Scientist: The target is a hypervirulence associated protein TUDOR domain-containing protein from Burkholderiaceae.

Target sequence: MYRSEYPMSQLLKPGDRVGWNTPQGVTQGKVVRVISAHTTVEGRTVDASPSGPHYEVQSEKSGKHAIHRGEALHRIKN

Starting minibinder: DKYEDYDDDYRKLIARGRRALAAGDRAAMLAALERIRITLRGGEADSPRRRLIFREMRRVRRQLERALRAQ

In silico complex, binder last:
Amino acid sequence: MYRSEYPMSQLLKPGDRVGWNTPQGVTQGKVVRVISAHTTVEGRTVDASPSGPHYEVQSEKSGKHAIHRGEALHRIKN
Amino acid sequence: DKYEDYDDDYRKLIARGRRALAAGDRAAMLAALERIRITLRGGEADSPRRRLIFREMRRVRRQLERALRAQ
Repeated sequence: MYRSEYPMSQLLKPGDRVGWNTPQGVTQGKVVRVISAHTTVEGRTVDASPSGPHYEVQSEKSGKHAIHRGEALHRIKN
Repeated sequence: DKYEDYDDDYRKLIARGRRALAAGDRAAMLAALERIRITLRGGEADSPRRRLIFREMRRVRRQLERALRAQ
């Protein structure tokens, strides 16, 4: 399996528009923060690092937040 | 709660895969497998309960893959 067949992580910043997959389908929203260290967010383990950041995103549809690896997000052009 | 909670959706997806397997319904198996693959690619287990749910989802994925190859 070649690495190019997986989503490539990108440097994202707060305000960037992104899409991602949920069990209910593809959704979209905005990056609200970058998480670059191993931490726990409200009981959720986030195994991030400076070279492998995670992103907190907010869904436009639900208004709720999720935390994803960069590989799970795709940037959306305006 | 501020954060999305999809645990019930994950359990429903597992059940959908199991029903498709039991029925031998190729179209249903393909649909469930696609959704499971997408879900597994995007998600990370962040609690012991969620880890168990994802372990079961991976088992159902493998069962679907085997059944589809056998057809």

Colleague: All the structures and shifts in binding here come from computation, not measurement.

Scientist: What does Y3N do in the binder's N-terminal loop?

Colleague: Y3 lies against the target's V41, E42, R44, E56, H65 and I67, and hydrogen-bonds to E56. The candidate ranks far lower than the start, with no reliable bound arrangement. Asparagine can hydrogen-bond, but is probably too small to replace the ring's broad contact.

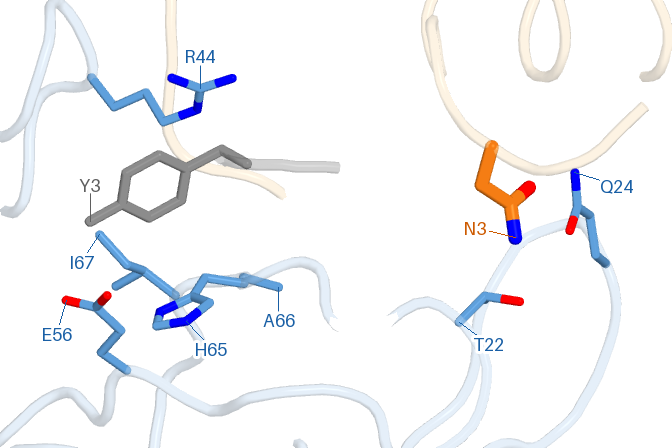
Y3N, overlaid on the starting pose near target R44, E56, H65 and I67, with the old side chain gray, the new one orange and target residues blue. The close-ups each come from a single predicted structure, whose polar contacts are dashed; only those that persist from model to model count as bonds in the text.

Scientist: And E4R, next door?

Colleague: E4 hydrogen-bonds to the target's S62, rests against K64 and pairs backbone to backbone with H65. Predicted binding is weaker, and the pose becomes uncertain. Putting a positive charge beside that lysine may be part of the reason.

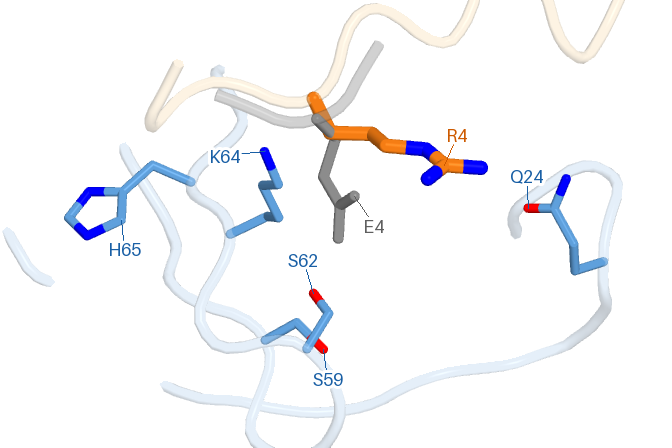
E4R with target S59, S62, K64 and H65.

Scientist: How does D46Y fare, in the loop after helix 2?

Colleague: D46 only grazes the target's T45. This candidate comes out ahead in the prediction and becomes the current lead. Y46 forms a backbone hydrogen bond with T45 and packs against the target's H54, so it plausibly anchors the loop along the edge of a strand. Elsewhere, binder D1 gains a backbone hydrogen bond to target K64, while binder R35 loses its bond to the backbone of target P23.

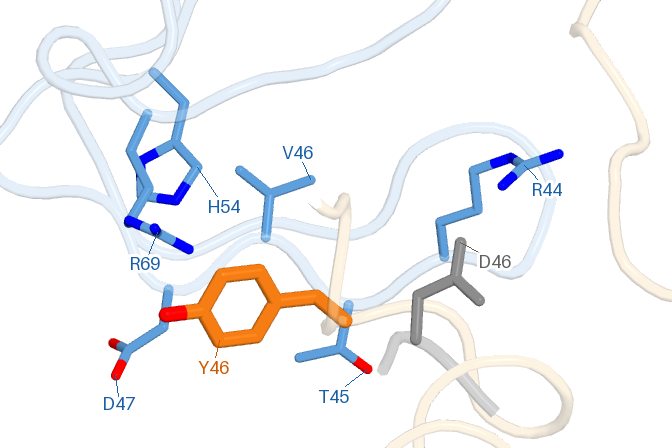
D46Y with target R44, T45, V46 and H54.

Scientist: What about E4R+R41Y on that lead?

Colleague: E4 still contacts the target's S62, K64 and H65, and binder R41, in helix 2, hydrogen-bonds through its backbone to target R69. The pair ranks far lower and yields no dependable pose. E4R was already unfavorable alone, so the tyrosine's share is unclear.

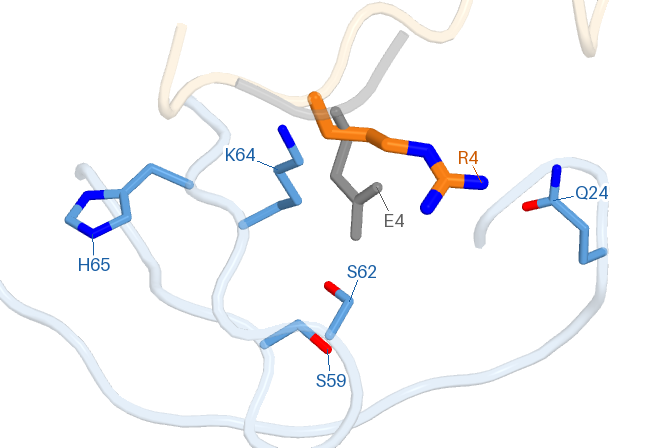
E4R with target Q24, S62, K64 and H65.

Scientist: Suppose position 4 turns hydrophobic, with E4I?

Colleague: That removes the carboxylate next to the target's S62 and K64. Predicted binding is much weaker, and the binder cannot be placed with confidence. Isoleucine brings no positive charge, so losing glutamate's hydrogen bond and negative charge may be costly in itself.

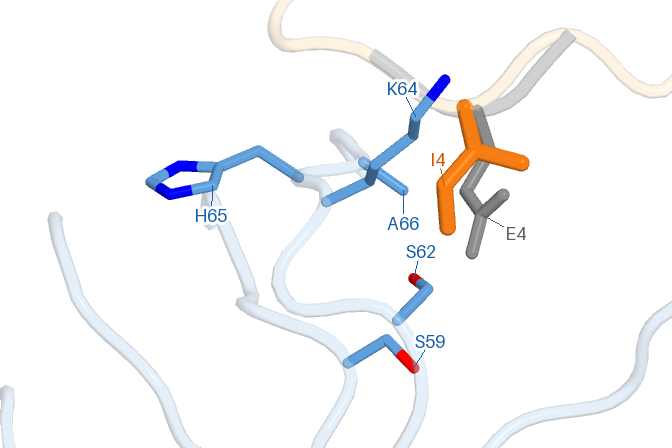
E4I with target S62, K64, H65 and A66.

Scientist: How does K2Q+Y6H compare?

Colleague: In the binder's N-terminal loop, K2 makes a salt bridge with target E56, and both packs against and pairs backbones with target H65. Y6 covers the target's T22, P23 and Q24. The candidate falls behind in the prediction, with its pose unresolved. Glutamine lacks the charge and histidine has a smaller ring, so either could be responsible.

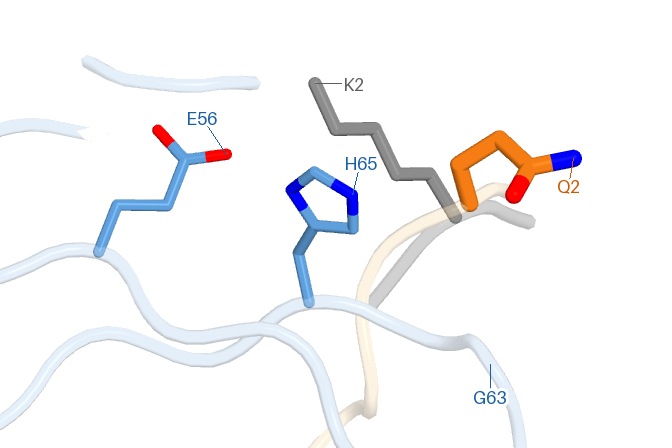
K2Q with target E56, G63 and H65.

Scientist: And K2S+L52A?

Colleague: K2 is the lysine engaging the target's E56 and H65, while L52, in binder helix 3, has no lasting contact with the target. This ranks lower. S2 keeps the backbone bond to H65 but loses the salt bridge and packing, and A52 makes no steady contact either. Binder D1 also lets go of target K64, and Y3 of target R44. Losing the lysine probably loosens the loop, though L52A could matter through the binder's fold.

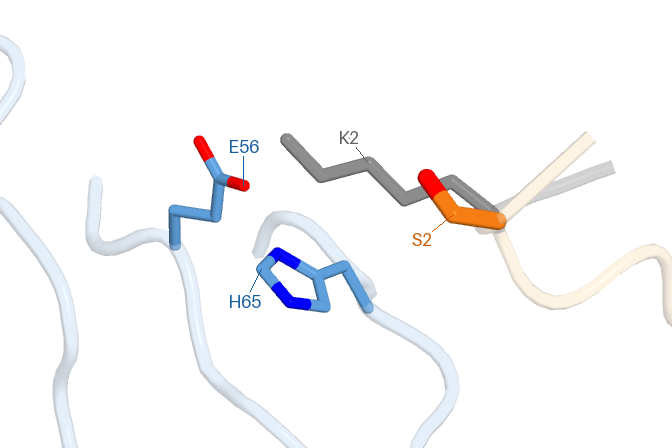
K2S with target E56 and H65.

Scientist: What does E4R do alone, now that the lead carries Y46?

Colleague: It replaces the same glutamate at the target's S62, K64 and H65. The candidate comes out far behind in the prediction, without a trustworthy pose. Y46 apparently cannot compensate, and a large drop occurs even without R41Y.

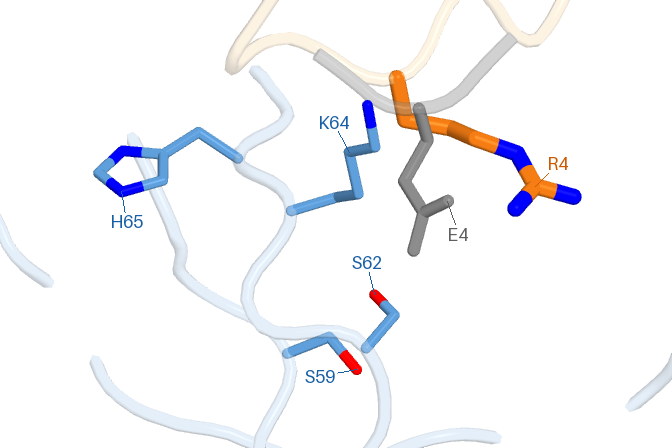
E4R with target S59, S62, K64 and H65.

Scientist: What happens with R51K in helix 3?

Colleague: R51 just brushes the target's T45. Predicted binding is essentially unchanged, and the current lead stays. Lysine brushes T45 too, as might be expected of a charge-preserving swap at the rim of the interface.

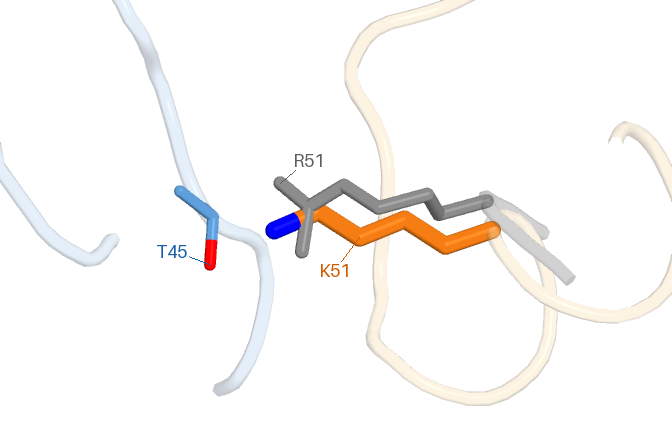
R51K with target T45.

Scientist: How about E4Y+E44K?

Colleague: Along with E4 and its links to the target's S62, K64 and H65, this replaces binder E44, a loop residue that skims target A66, I67 and H68. It ranks far lower, and no clear pose emerges. That fits the other replacements of E4, but the charge reversal at binder position 44 may contribute.

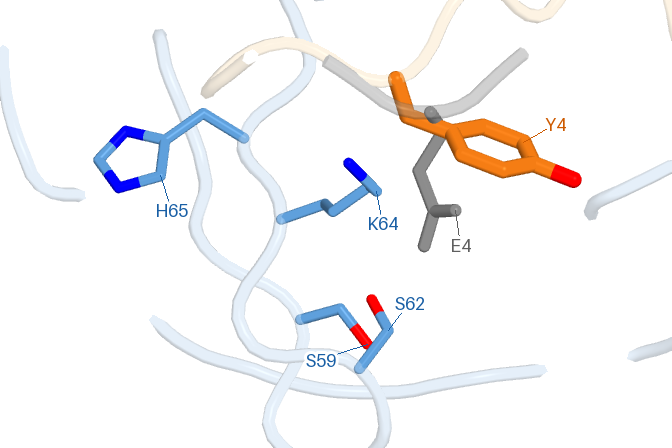
E4Y with target S59, S62, K64 and H65.

Scientist: Moving to helix 1, what does Y10R do?

Colleague: Y10 rests on the target's P23. With arginine, predicted binding is weaker. R10 hardly reaches the proline, suggesting that a charged side chain is a poor cover for that nonpolar ring. Binder D9 gains a hydrogen bond to target Q24, but the binder's D1, Y3 and G42 lose contacts with the target's K64, R44 and H68, respectively.

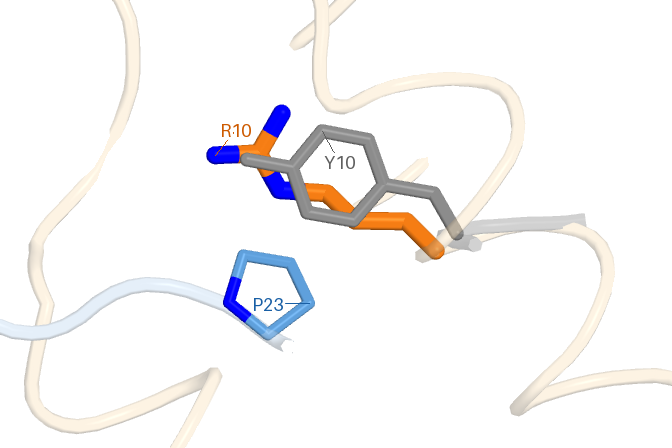
Y10R with target P23.

Scientist: And Y6D?

Colleague: Y6 spreads over the target's loop from T22 to Q24. The change puts the candidate far behind in the prediction and leaves its placement uncertain. A short, charged aspartate probably cannot cover the surface around P23 as an aromatic ring does.

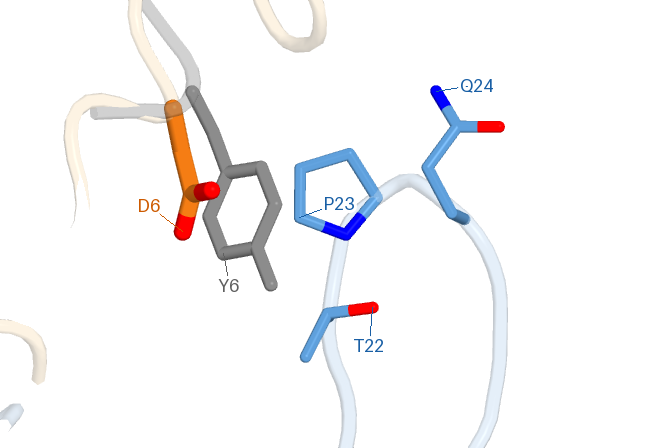
Y6D with target T22, P23 and Q24.

Scientist: What comes of G42D, at the end of helix 2?

Colleague: G42 offers only a backbone hydrogen bond to the target's H68. The candidate ranks higher and takes over as the current lead. D42 keeps that bond, adds one to target N21 and packs against target A72, while binder D9 bonds to target Q24. The aspartate seems to fill available space and give N21's amide a polar partner.

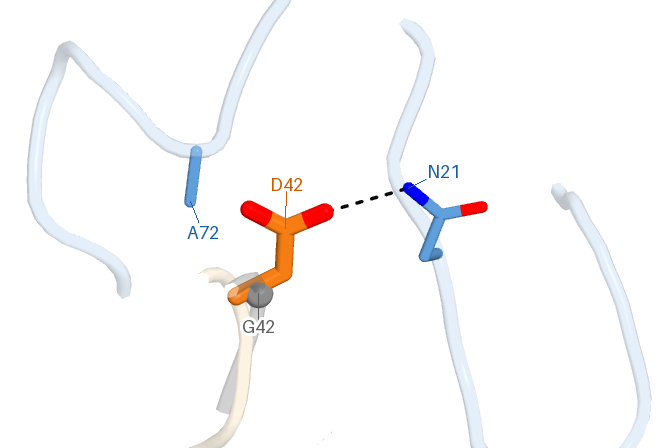
G42D with target N21 and A72.

Scientist: What about its neighbor, with R41T?

Colleague: R41 uses its backbone to hydrogen-bond to the target's R69. Predicted binding is weaker, although T41 keeps that bond. Binder P48 now touches target R44, and Y46 loses its backbone pairing with target T45. The loop after helix 2 may have shifted, but the contacts don't show why.

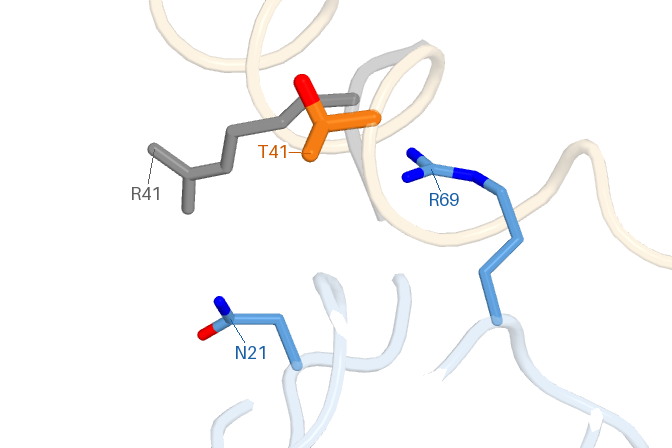
R41T with target N21 and R69.

Scientist: How does G43N+R50A fare?

Colleague: G43, just past binder helix 2, has no persistent target contact, and R50, in helix 3, sits near the like charge of target R44. Together the changes come out ahead in the prediction, giving a new current lead. N43 hydrogen-bonds to the backbone of target N21, A50 has no regular contact, and binder E44 now packs against target R69. The added bond, relief of repulsion, or both could explain the gain.

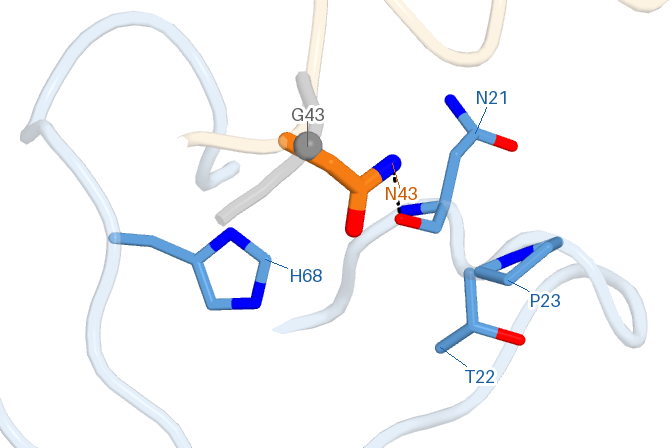
G43N with target N21, T22, P23 and H68.

Scientist: And Y10M?

Colleague: This replaces the helix 1 tyrosine lying on the target's P23. It ranks about level, so the lead keeps Y10. Methionine still packs on P23, as binder L13 now does too. Binder Y6 gains a hydrogen bond to target W20, and D9's bond to target Q24 switches to D9's backbone. Considering arginine's result, nonpolar cover seems to matter more here than aromaticity.

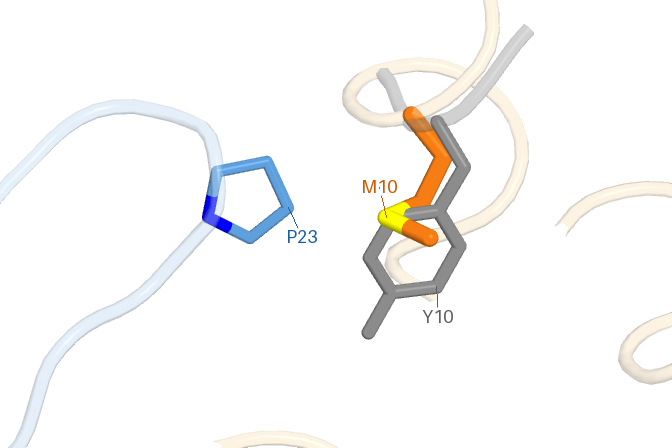
Y10M with target P23.

Scientist: Which design is best overall?

Colleague: The one carrying D46Y+G42D+G43N+R50A. It ranks far higher than the start, with a confidently predicted interface.

Its sequence: DKYEDYDDDYRKLIARGRRALAAGDRAAMLAALERIRITLRDNEAYSPRARLIFREMRRVRRQLERALRAQ

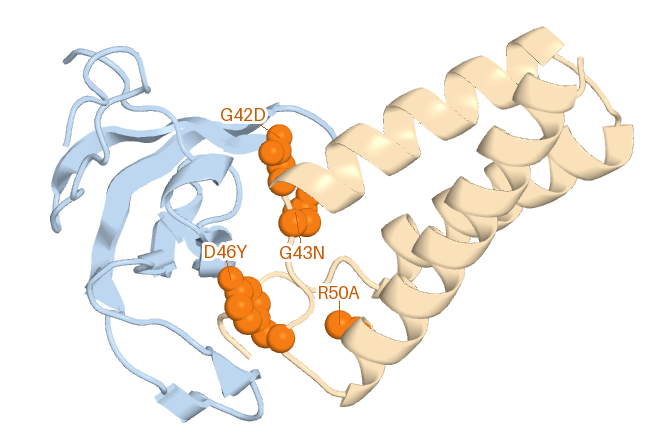
The final complex, with the target pale blue, the binder pale orange and side chains that differ from the start as orange spheres.

Scientist: So what does this target want from a binder?

Colleague: The predictions favor an N-terminal loop that pairs its backbone with target H65. It carries a lysine at position 2 for target E56, a tyrosine at 3 for the patch around target V41 and I67, and a glutamate at 4 beside target S62 and K64. The lysine's case is less certain, since it was only replaced alongside other changes. Target P23 is best covered by a tyrosine at binder position 6 and a tyrosine or methionine at 10.

Around the end of helix 2, the predictions favor keeping binder R41, with an aspartate at 42 for target N21 and a tyrosine at 46 against target H54. Asparagine at 43 and alanine at 50 are supported only as a pair. In the final model, binder E44 also forms a salt bridge with target R69.

They argue against shrinking binder Y3, trading E4 for a positive or hydrophobic side chain, and placing charged residues at positions 6 or 10, over the target's proline.